Target, an HTH luxR-type domain-containing protein from Hyphomicrobiales: MDATELTALTLFANGRSADEIAQTLSLSKSMVQHHLRVATRKLGGRNRVHAVAIAVETGLIKPARGERA
Starting binder, an antibody Fv with a heavy (VH) and a light (VL) chain: VH: QVQLQESGPELVKPGASVKISCKASGYSFTDQPFSWVKQSNGKSLEWIGIIFADDGYANYNQKFKGKATLTVDQASSTAYMQLNSLTSEDSAVYYCVRNNKKDGALIYWGQGTTLTVSS VL: DIVLTQSPSSIYASLGERVTLTCKASQDVSRFVNWFQQKPGKSPKTLIYRSSILADGVPSRFSGGGSGQDYSLTISSLEFEDIGIYYCLQYDDYPLTFGGGTRLEIK

Predicted starting complex, target first:
Amino acid sequence: MDATELTALTLFANGRSADEIAQTLSLSKSMVQHHLRVATRKLGGRNRVHAVAIAVETGLIKPARGERA
Amino acid sequence: QVQLQESGPELVKPGASVKISCKASGYSFTDQPFSWVKQSNGKSLEWIGIIFADDGYANYNQKFKGKATLTVDQASSTAYMQLNSLTSEDSAVYYCVRNNKKDGALIYWGQGTTLTVSS
Amino acid sequence: DIVLTQSPSSIYASLGERVTLTCKASQDVSRFVNWFQQKPGKSPKTLIYRSSILADGVPSRFSGGGSGQDYSLTISSLEFEDIGIYYCLQYDDYPLTFGGGTRLEIK
């Protein structure tokens, strides 16, 4: 997984919209969707939610603080 | 030098299907997504969709879902577009276009394939 | 879908004049704008991407600009070979969408 894919997935996992990710990374919204799709495929996720779960389980990203309820 | 060579012109009957090819050279095929664009006489250009040559994923303009199917063959460095259930409204020039992978811009255009659907 | 409105629909200008074409988007497209030139009987040729970056091999008399919803293509000194139709495209969001084109003629 490249750095852009990992960063986009991390922002998505922390609840950021495609618009917010696009602004943070200086990318088009279409390219954000591409990076998230590729990240999901590389992790073997069935969708982006499943990709986040796999990334957390394998230690690739860590949970956002304050989500313990 | 990047070159995109499309298949030759097609004359087909209504209700038929056609498969247009776009052979790429001068670049690694898997590094480049490809868009397909329709140009009708007297009308603006329309984006049909994009296909990513590395994994074959395609994103379609909703207007063309069910009409167009995009595929790639990495072994021959060729992108394909199949158009189904042809009508006279599908008569147009069809371009394959290489996108810039980094930001998605349309950069290099094929020569175009003229499709004529005639009853 | 993001609508691009090009104006004017036609320009008649003299050789050597400065010509500016405009492209207005229905929403902010964050400078993800292409410009293309299409000469009669030919495929489109890419002039500009990212609103202002000149594609390889494009003469320096072409320039692009703008931000937000408002974009422009300028030809600093019109040449006879510049006759054709000019299109803008936004590639910020799917589906990608083109403007209706501006026809450029030399009087």
């Amino acid at each position: 997984m490249d750095a852009t894919e990992l960063t986009a997935l991390t922002l998505f996992a922390n609840g950021r919209s495609a618009d917010e990710i696009a602004q943070t990374l200086s990318l088009s919204k279409s390219m954000v969707q591409h990076h998230l799709r590729v990240a999901t495929r590389k992790l073997g996720g069935r969708n982006r939610v499943h990709a986040v779960a796999i990334a957390v389980e394998t230690g690739l990203i860590k949970p956002a603080r304050g989500e313990r309820a | 030098q990047v070159q995109l060579q499309e298949s030759g012109p097609e004359l087909v009957k209504p209700g038929a299907s056609v498969k247009i090819s776009c052979k790429a050279s001068g670049y690694s095929f898997t590094d480049q997504p490809f868009s397909w664009v329709k140009q009708s006489n007297g009308k603006s250009l329309e984006w049909i969709g994009i296909i990513f040559a590395d994994d074959g994923y395609a994103n379609y303009n909703q207007k063309f879902k069910g009409k167009a199917t995009l595929t790639v063959d990495q072994a021959s460095s060729t992108a394909y577009m199949q158009l189904n259930s042809l009508t006279s409204e599908d008569s147009a020039v069809y371009y394959c276009v290489r996108n810039n992978k980094k930001d998605g811009a349309l950069i290099y255009w094929g020569q175009g394939t003229t499709l004529t659907v005639s009853s | 879908d993001i609508v691009l409105t090009q104006s004017p629909s036609s320009i008649y200008a003299s050789l050597g004049e400065r010509v500016t074409l405009t492209c207005k988007a229905s929403q902010d497209v964050s400078r993800f704008v292409n410009w293309f030139q299409q000469k009669p009987g030919k495929s489109p040729k890419t002039l500009i991407y990212r609103s202002s970056i000149l594609a390889d091999g494009v003469p320096s008399r072409f320039s692009g600009g703008g931000s937000g919803q408002d974009y422009s293509l300028t030809i600093s000194s019109l040449e006879f070979e510049d006759i054709g139709i000019y299109y803008c495209l936004q590639y910020d969001d799917y589906p990608l969408t083109f403007g209706g084109g501006t026809r450029l003629e030399i009087k």

The target sequence may be only one domain of the full protein. LuxR-type helix-turn-helix domains typically bind DNA. Residue numbers here simply count along each chain as shown, so they will not match standard antibody numbering schemes. Structures and outcomes alike are computed, not measured, and whether any of these antibodies binds in reality is unknown.

The antibody sits on a short loop of the target, S26, L27 and S28, and on the helical residues that follow: K29, S30, M31, Q33, H34, R37 and R41. The surface is mostly polar and carries several positive charges, with L27 and M31 as its greasy spots. In the starting model, the heavy chain covers the far end of the site from CDR-H2: F52 packs against target H34, D55 forms salt bridges with R37 and R41, and Y57 lies against R37. The light chain holds the near end. F32 in CDR-L1 covers L27 and S28, while Y91, D92, D93 and Y94 in CDR-L3 gather around K29 and S30. D92 is the busiest of these: its backbone pairs with the backbone of K29 and S30, and its side chain both hydrogen-bonds to the backbone of K29 and forms a salt bridge with that lysine.

The first variant carries heavy K102Y, in CDR-H3. The modelled interface deteriorates. K102 starts out making only marginal contact with target M31, and the tyrosine grazes more residues, T4, L27, M31 and H35, without settling firmly on any. The substitution trades a positive charge for an aromatic ring, but the contacts do not explain the loss. The starting design remains the best design so far.

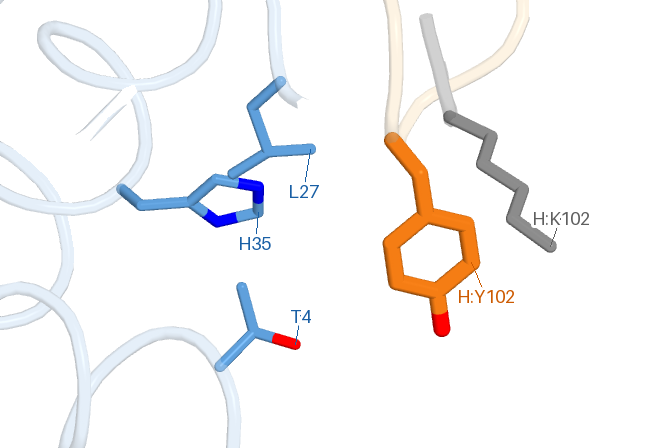
Heavy K102Y, with the old side chain in gray, the new one in orange and target residues T4, L27 and H35 in blue. Each close-up shows one of several predicted models, with close polar atoms joined by dashes; only those that persist from model to model count as bonds in the text.

Next door in CDR-H3, the second variant makes the substitution heavy K101I. It underperforms the starting design in silico. Both the lysine and the isoleucine come only loosely near target M31 and H34, so the contact pattern is unchanged and gives no explanation. What does change is the chemistry: a charged side chain becomes a greasy one. K101 stays.

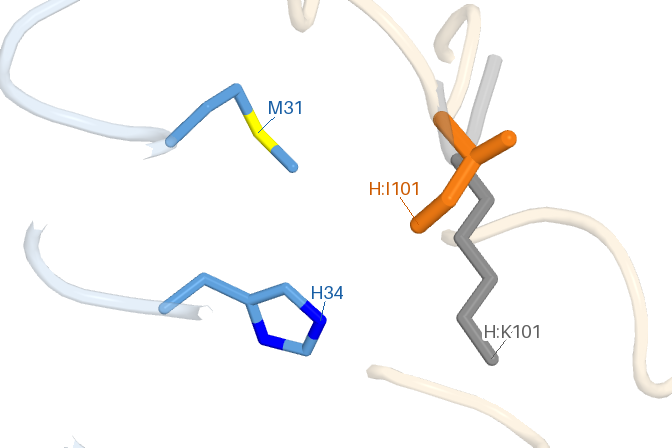
Heavy K101I beside target residues M31 and H34.

Attention moves to CDR-H2 with heavy Y57Q. This variant is expected to be a weaker binder than the best design so far. Y57 lies against target R37; the glutamine rests on R41 instead, and the neighbouring heavy D55 loses its salt bridge with R37. Glutamine lacks the broad aromatic face that tyrosine offers an arginine, which may be part of the reason. The tyrosine is kept.

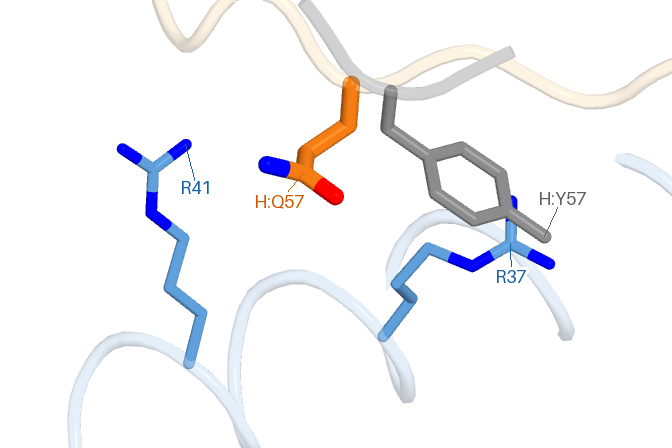
Heavy Y57Q, with target residues R37 and R41.

The same position is tried again as heavy Y57W, which keeps an aromatic ring. This substitution, too, is predicted to be deleterious. Tryptophan still packs against target R37, just as tyrosine does, so the listed contacts do not account for the drop. An aromatic ring is evidently not enough by itself in this model; tryptophan is bulkier and lacks tyrosine's hydroxyl, and either difference could matter. Y57 remains in place.

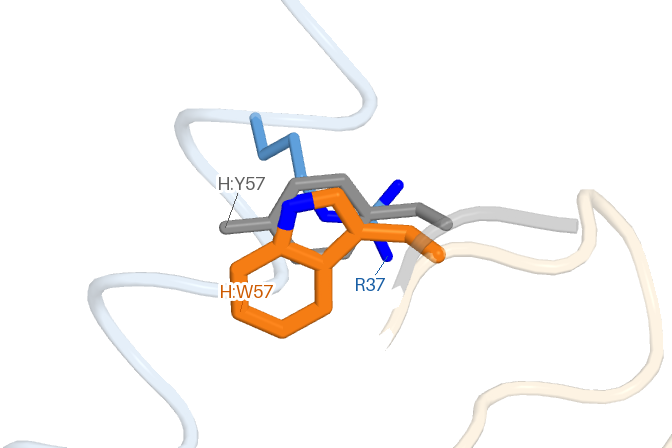
Heavy Y57W against target residue R37.

On the light chain, the variant D92N removes a negative charge from CDR-L3 while barely altering the side chain's size. It is predicted to be neutral, so the best design so far does not change. The asparagine keeps the backbone pairing with target K29 and S30, and its side chain still hydrogen-bonds to the backbone of K29. The salt bridge with K29 is lost at position 92, but light D93 now makes one, which plausibly offsets the missing charge.

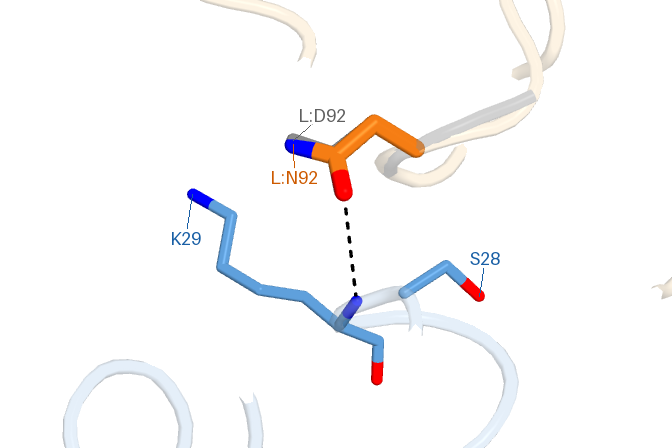
Light D92N near target residues S28 and K29.

Light D92E does the opposite, keeping the charge and lengthening the side chain. The modelled interface deteriorates sharply. Here, too, the backbone pairing with target K29 and S30 survives and light D93 picks up a salt bridge with K29. What disappears is the side chain's hydrogen bond to the backbone of K29; the glutamate merely packs against that lysine. Set beside D92N, this suggests that the short side chain's hydrogen bond matters more than the charge at this position. Aspartate stays.

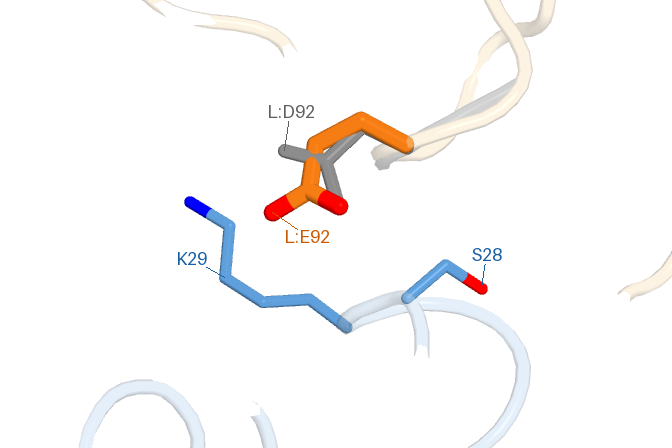
Light D92E near target residues S28 and K29.

Two positions along CDR-L3, the next variant is light Y94R. It outperforms the starting design in silico and becomes the best design so far, so R94 is carried forward. Y94 only packs against target S30. The arginine keeps that packing and adds side-chain hydrogen bonds to both the backbone and the side chain of S30, although light Y91 gives up its own backbone hydrogen bond to the same serine. A likely reason for the gain is that arginine, long and rich in hydrogen-bonding groups, suits a small polar residue such as serine.

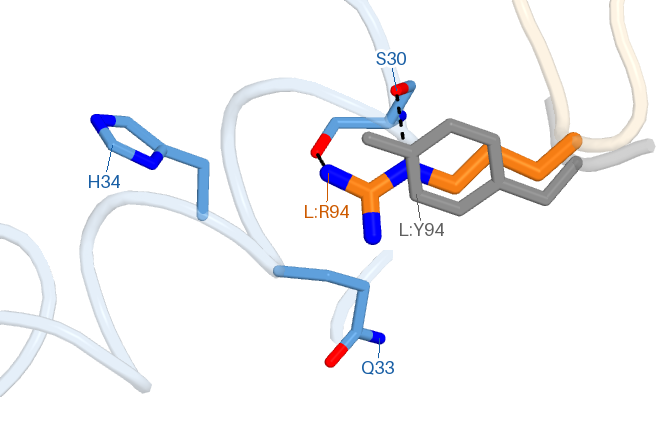
Light Y94R, with target residues S30, Q33 and H34.

With R94 in place, position 92 is revisited as light D92K. The variant is predicted to be strongly deleterious. The lysine makes no firm contact, only skirting target D19, S28, K29 and S30, and every bond that D92 made is gone. Heavy D55 also loses its salt bridge with R41, and light D93 no longer packs on K29. Some contacts appear elsewhere: heavy F52 reaches M31, heavy K102 packs on L27, and the backbone of heavy D103 hydrogen-bonds to S28. They do not make up the difference. Placing a positive charge beside target K29 probably causes repulsion where there was attraction. D92 is retained.

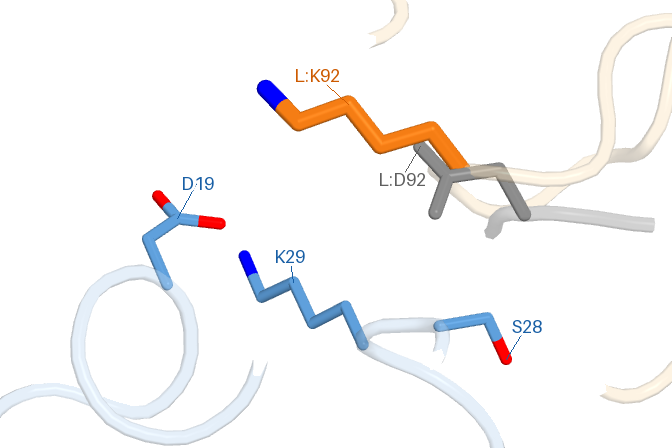
Light D92K, with target residues D19, S28 and K29.

Light D92V puts a small greasy side chain at the same position. It falls far below the best design so far in silico. The model does not settle on a dependable placement for this variant, so its contacts cannot be read. Valine's side chain can form neither a salt bridge nor a hydrogen bond, which would remove the side-chain half of D92's role. The aspartate stays once more.

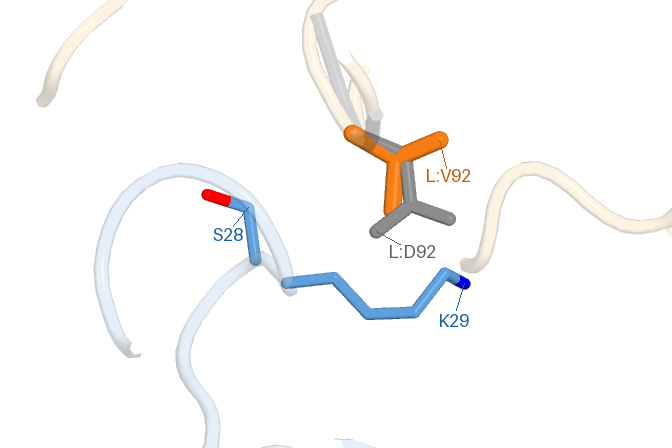
Light D92V laid onto the earlier design's pose, near target residues S28 and K29.

Back on the heavy chain, the variant D55Y replaces the acid in CDR-H2. It is expected to be a much weaker binder. D55 forms salt bridges with target R37 and R41 and packs on R41; with tyrosine, the prediction again yields no reliable arrangement to inspect. The simplest inference is that two arginines are left without their negatively charged partner. D55 is kept.

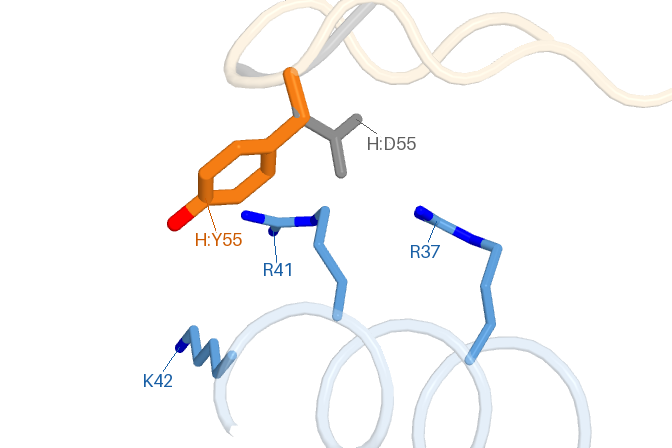
Heavy D55Y laid onto the earlier design's pose, with target residues R37, R41 and K42.

In CDR-L1, light F32V trims a large aromatic side chain to a small one. The modelled interface becomes much worse. F32 covers target L27 and S28, whereas valine touches only S28. New contacts form around it, with heavy F52 packing on M31, the backbone of heavy D103 hydrogen-bonding to S28, and light R50 hydrogen-bonding to the backbone of S26, yet the overall prediction still falls. Valine is probably too small to cover L27. F32 remains.

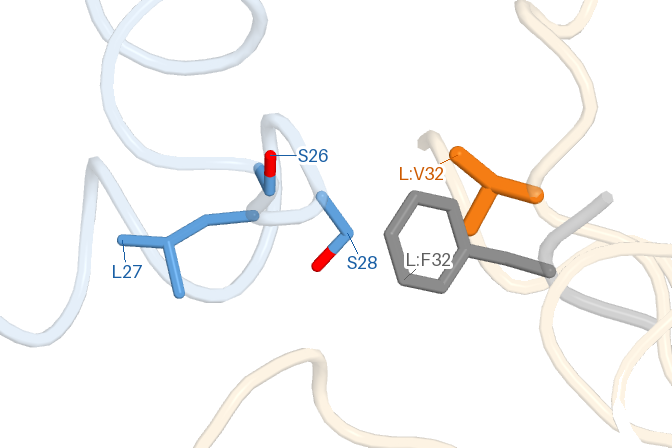
Light F32V, with target residues S26, L27 and S28.

The other variant at this position is light F32K, which swaps the ring for a long charged chain. This substitution also proves highly deleterious in the prediction. No trustworthy pose emerges, so there are no new contacts to compare. A charged group is a poor substitute for a greasy ring over target L27, which fits the result for valine: the position seems to need both bulk and greasiness. The phenylalanine stays.

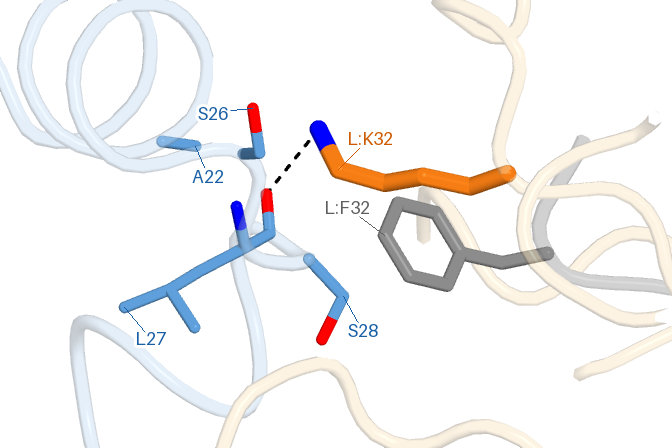
Light F32K, with target residues A22, S26, L27 and S28.

Heavy F52W enlarges an aromatic side chain in CDR-H2. It is predicted to be beneficial, and W52 joins R94 in the best design so far. F52 packs on target H34; tryptophan holds that contact and also reaches M31. The larger ring system offers more surface to both residues, a reasonable explanation for the improvement. Contact with M31 is no guarantee, however, since F52 also reaches it in the much poorer D92K and F32V variants.

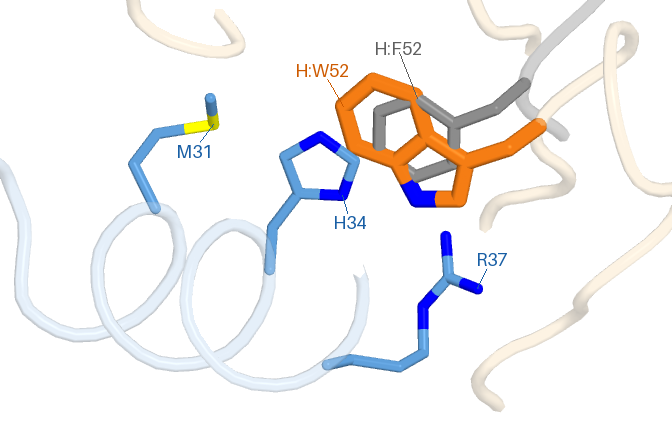
Heavy F52W, with target residues M31, H34 and R37.

In CDR-H3, heavy D103F exchanges a small acid for a large aromatic. The variant drops well below the best design so far in silico. D103 has only passing contact with target S28 and M31, and the phenylalanine keeps no lasting contact with the target at all. Losing so little contact does not explain so large a fall. D103 is retained.

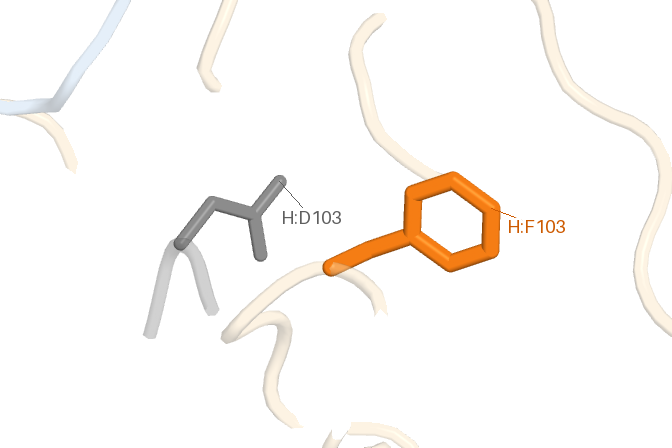
Heavy D103F, with the old binder laid onto the new pose and no target residue close enough to be drawn.

Light L96F alters a CDR-L3 residue that has no lasting contact with the target. The modelled interface improves, and F96 is carried forward. The phenylalanine now packs on target S30, which the leucine does not do. Its larger side chain may simply extend far enough to add that contact beside R94.

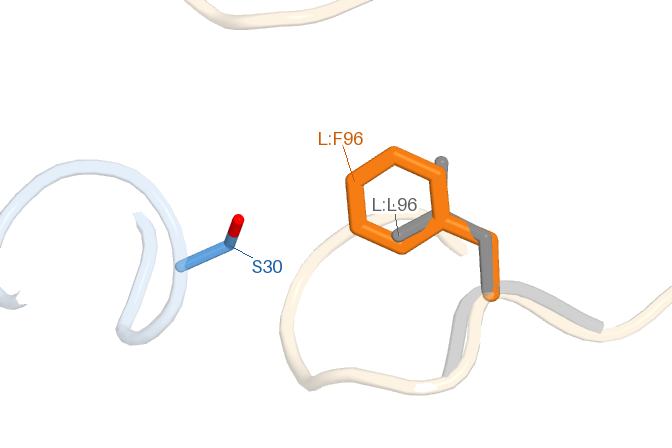
Light L96F beside target residue S30.

The overall best design therefore combines light Y94R, heavy F52W and light L96F, and it is predicted to be far better than the starting antibody: VH: QVQLQESGPELVKPGASVKISCKASGYSFTDQPFSWVKQSNGKSLEWIGIIWADDGYANYNQKFKGKATLTVDQASSTAYMQLNSLTSEDSAVYYCVRNNKKDGALIYWGQGTTLTVSS VL: DIVLTQSPSSIYASLGERVTLTCKASQDVSRFVNWFQQKPGKSPKTLIYRSSILADGVPSRFSGGGSGQDYSLTISSLEFEDIGIYYCLQYDDRPFTFGGGTRLEIK

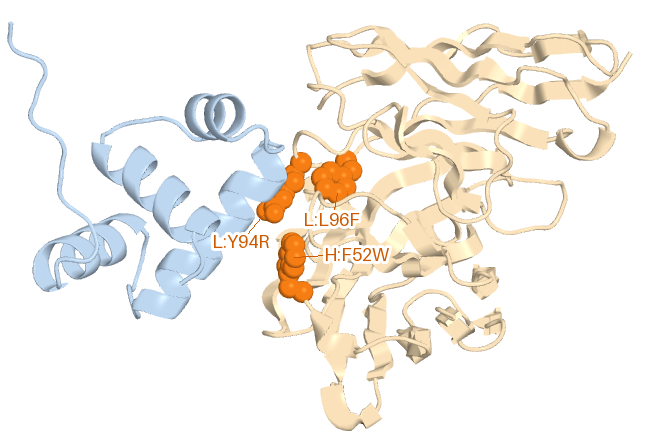
The whole final complex, with the target in pale blue, the binder in pale orange and the side chains that differ from the start as orange spheres.

In its confidently predicted interface, R94 and F96 both engage target S30, while D55, Y57, F32, D92 and D93 keep their starting roles. W52 packs on H34, but its contact with M31 is no longer listed, so the benefit of tryptophan should not be pinned on M31 alone.

The predictions favor a binder that matches this target's positive charges without neglecting its one greasy loop residue. At heavy 55, they favor an acid facing R37 and R41; tyrosine, the only alternative tried, fares far worse. At heavy 57, they favor tyrosine against R37 over both glutamine and tryptophan, although the tryptophan result remains unexplained. At heavy 52, a large aromatic over H34 looks best, with tryptophan ahead of phenylalanine.

On the light chain, position 92 calls for a short side chain that can hydrogen-bond to the backbone of K29. Aspartate and asparagine come out about equal, while glutamate, lysine and valine are all predicted to be much worse. Position 32 favors a large, greasy aromatic over L27, not a small or charged side chain. Around S30, arginine at 94 and phenylalanine at 96 each improve the prediction, though no other replacements test how specific those preferences are. In CDR-H3, K101, K102 and D103 are best left alone: their contacts are slight, yet every substitution tried there lowers the prediction, for reasons the contacts do not reveal.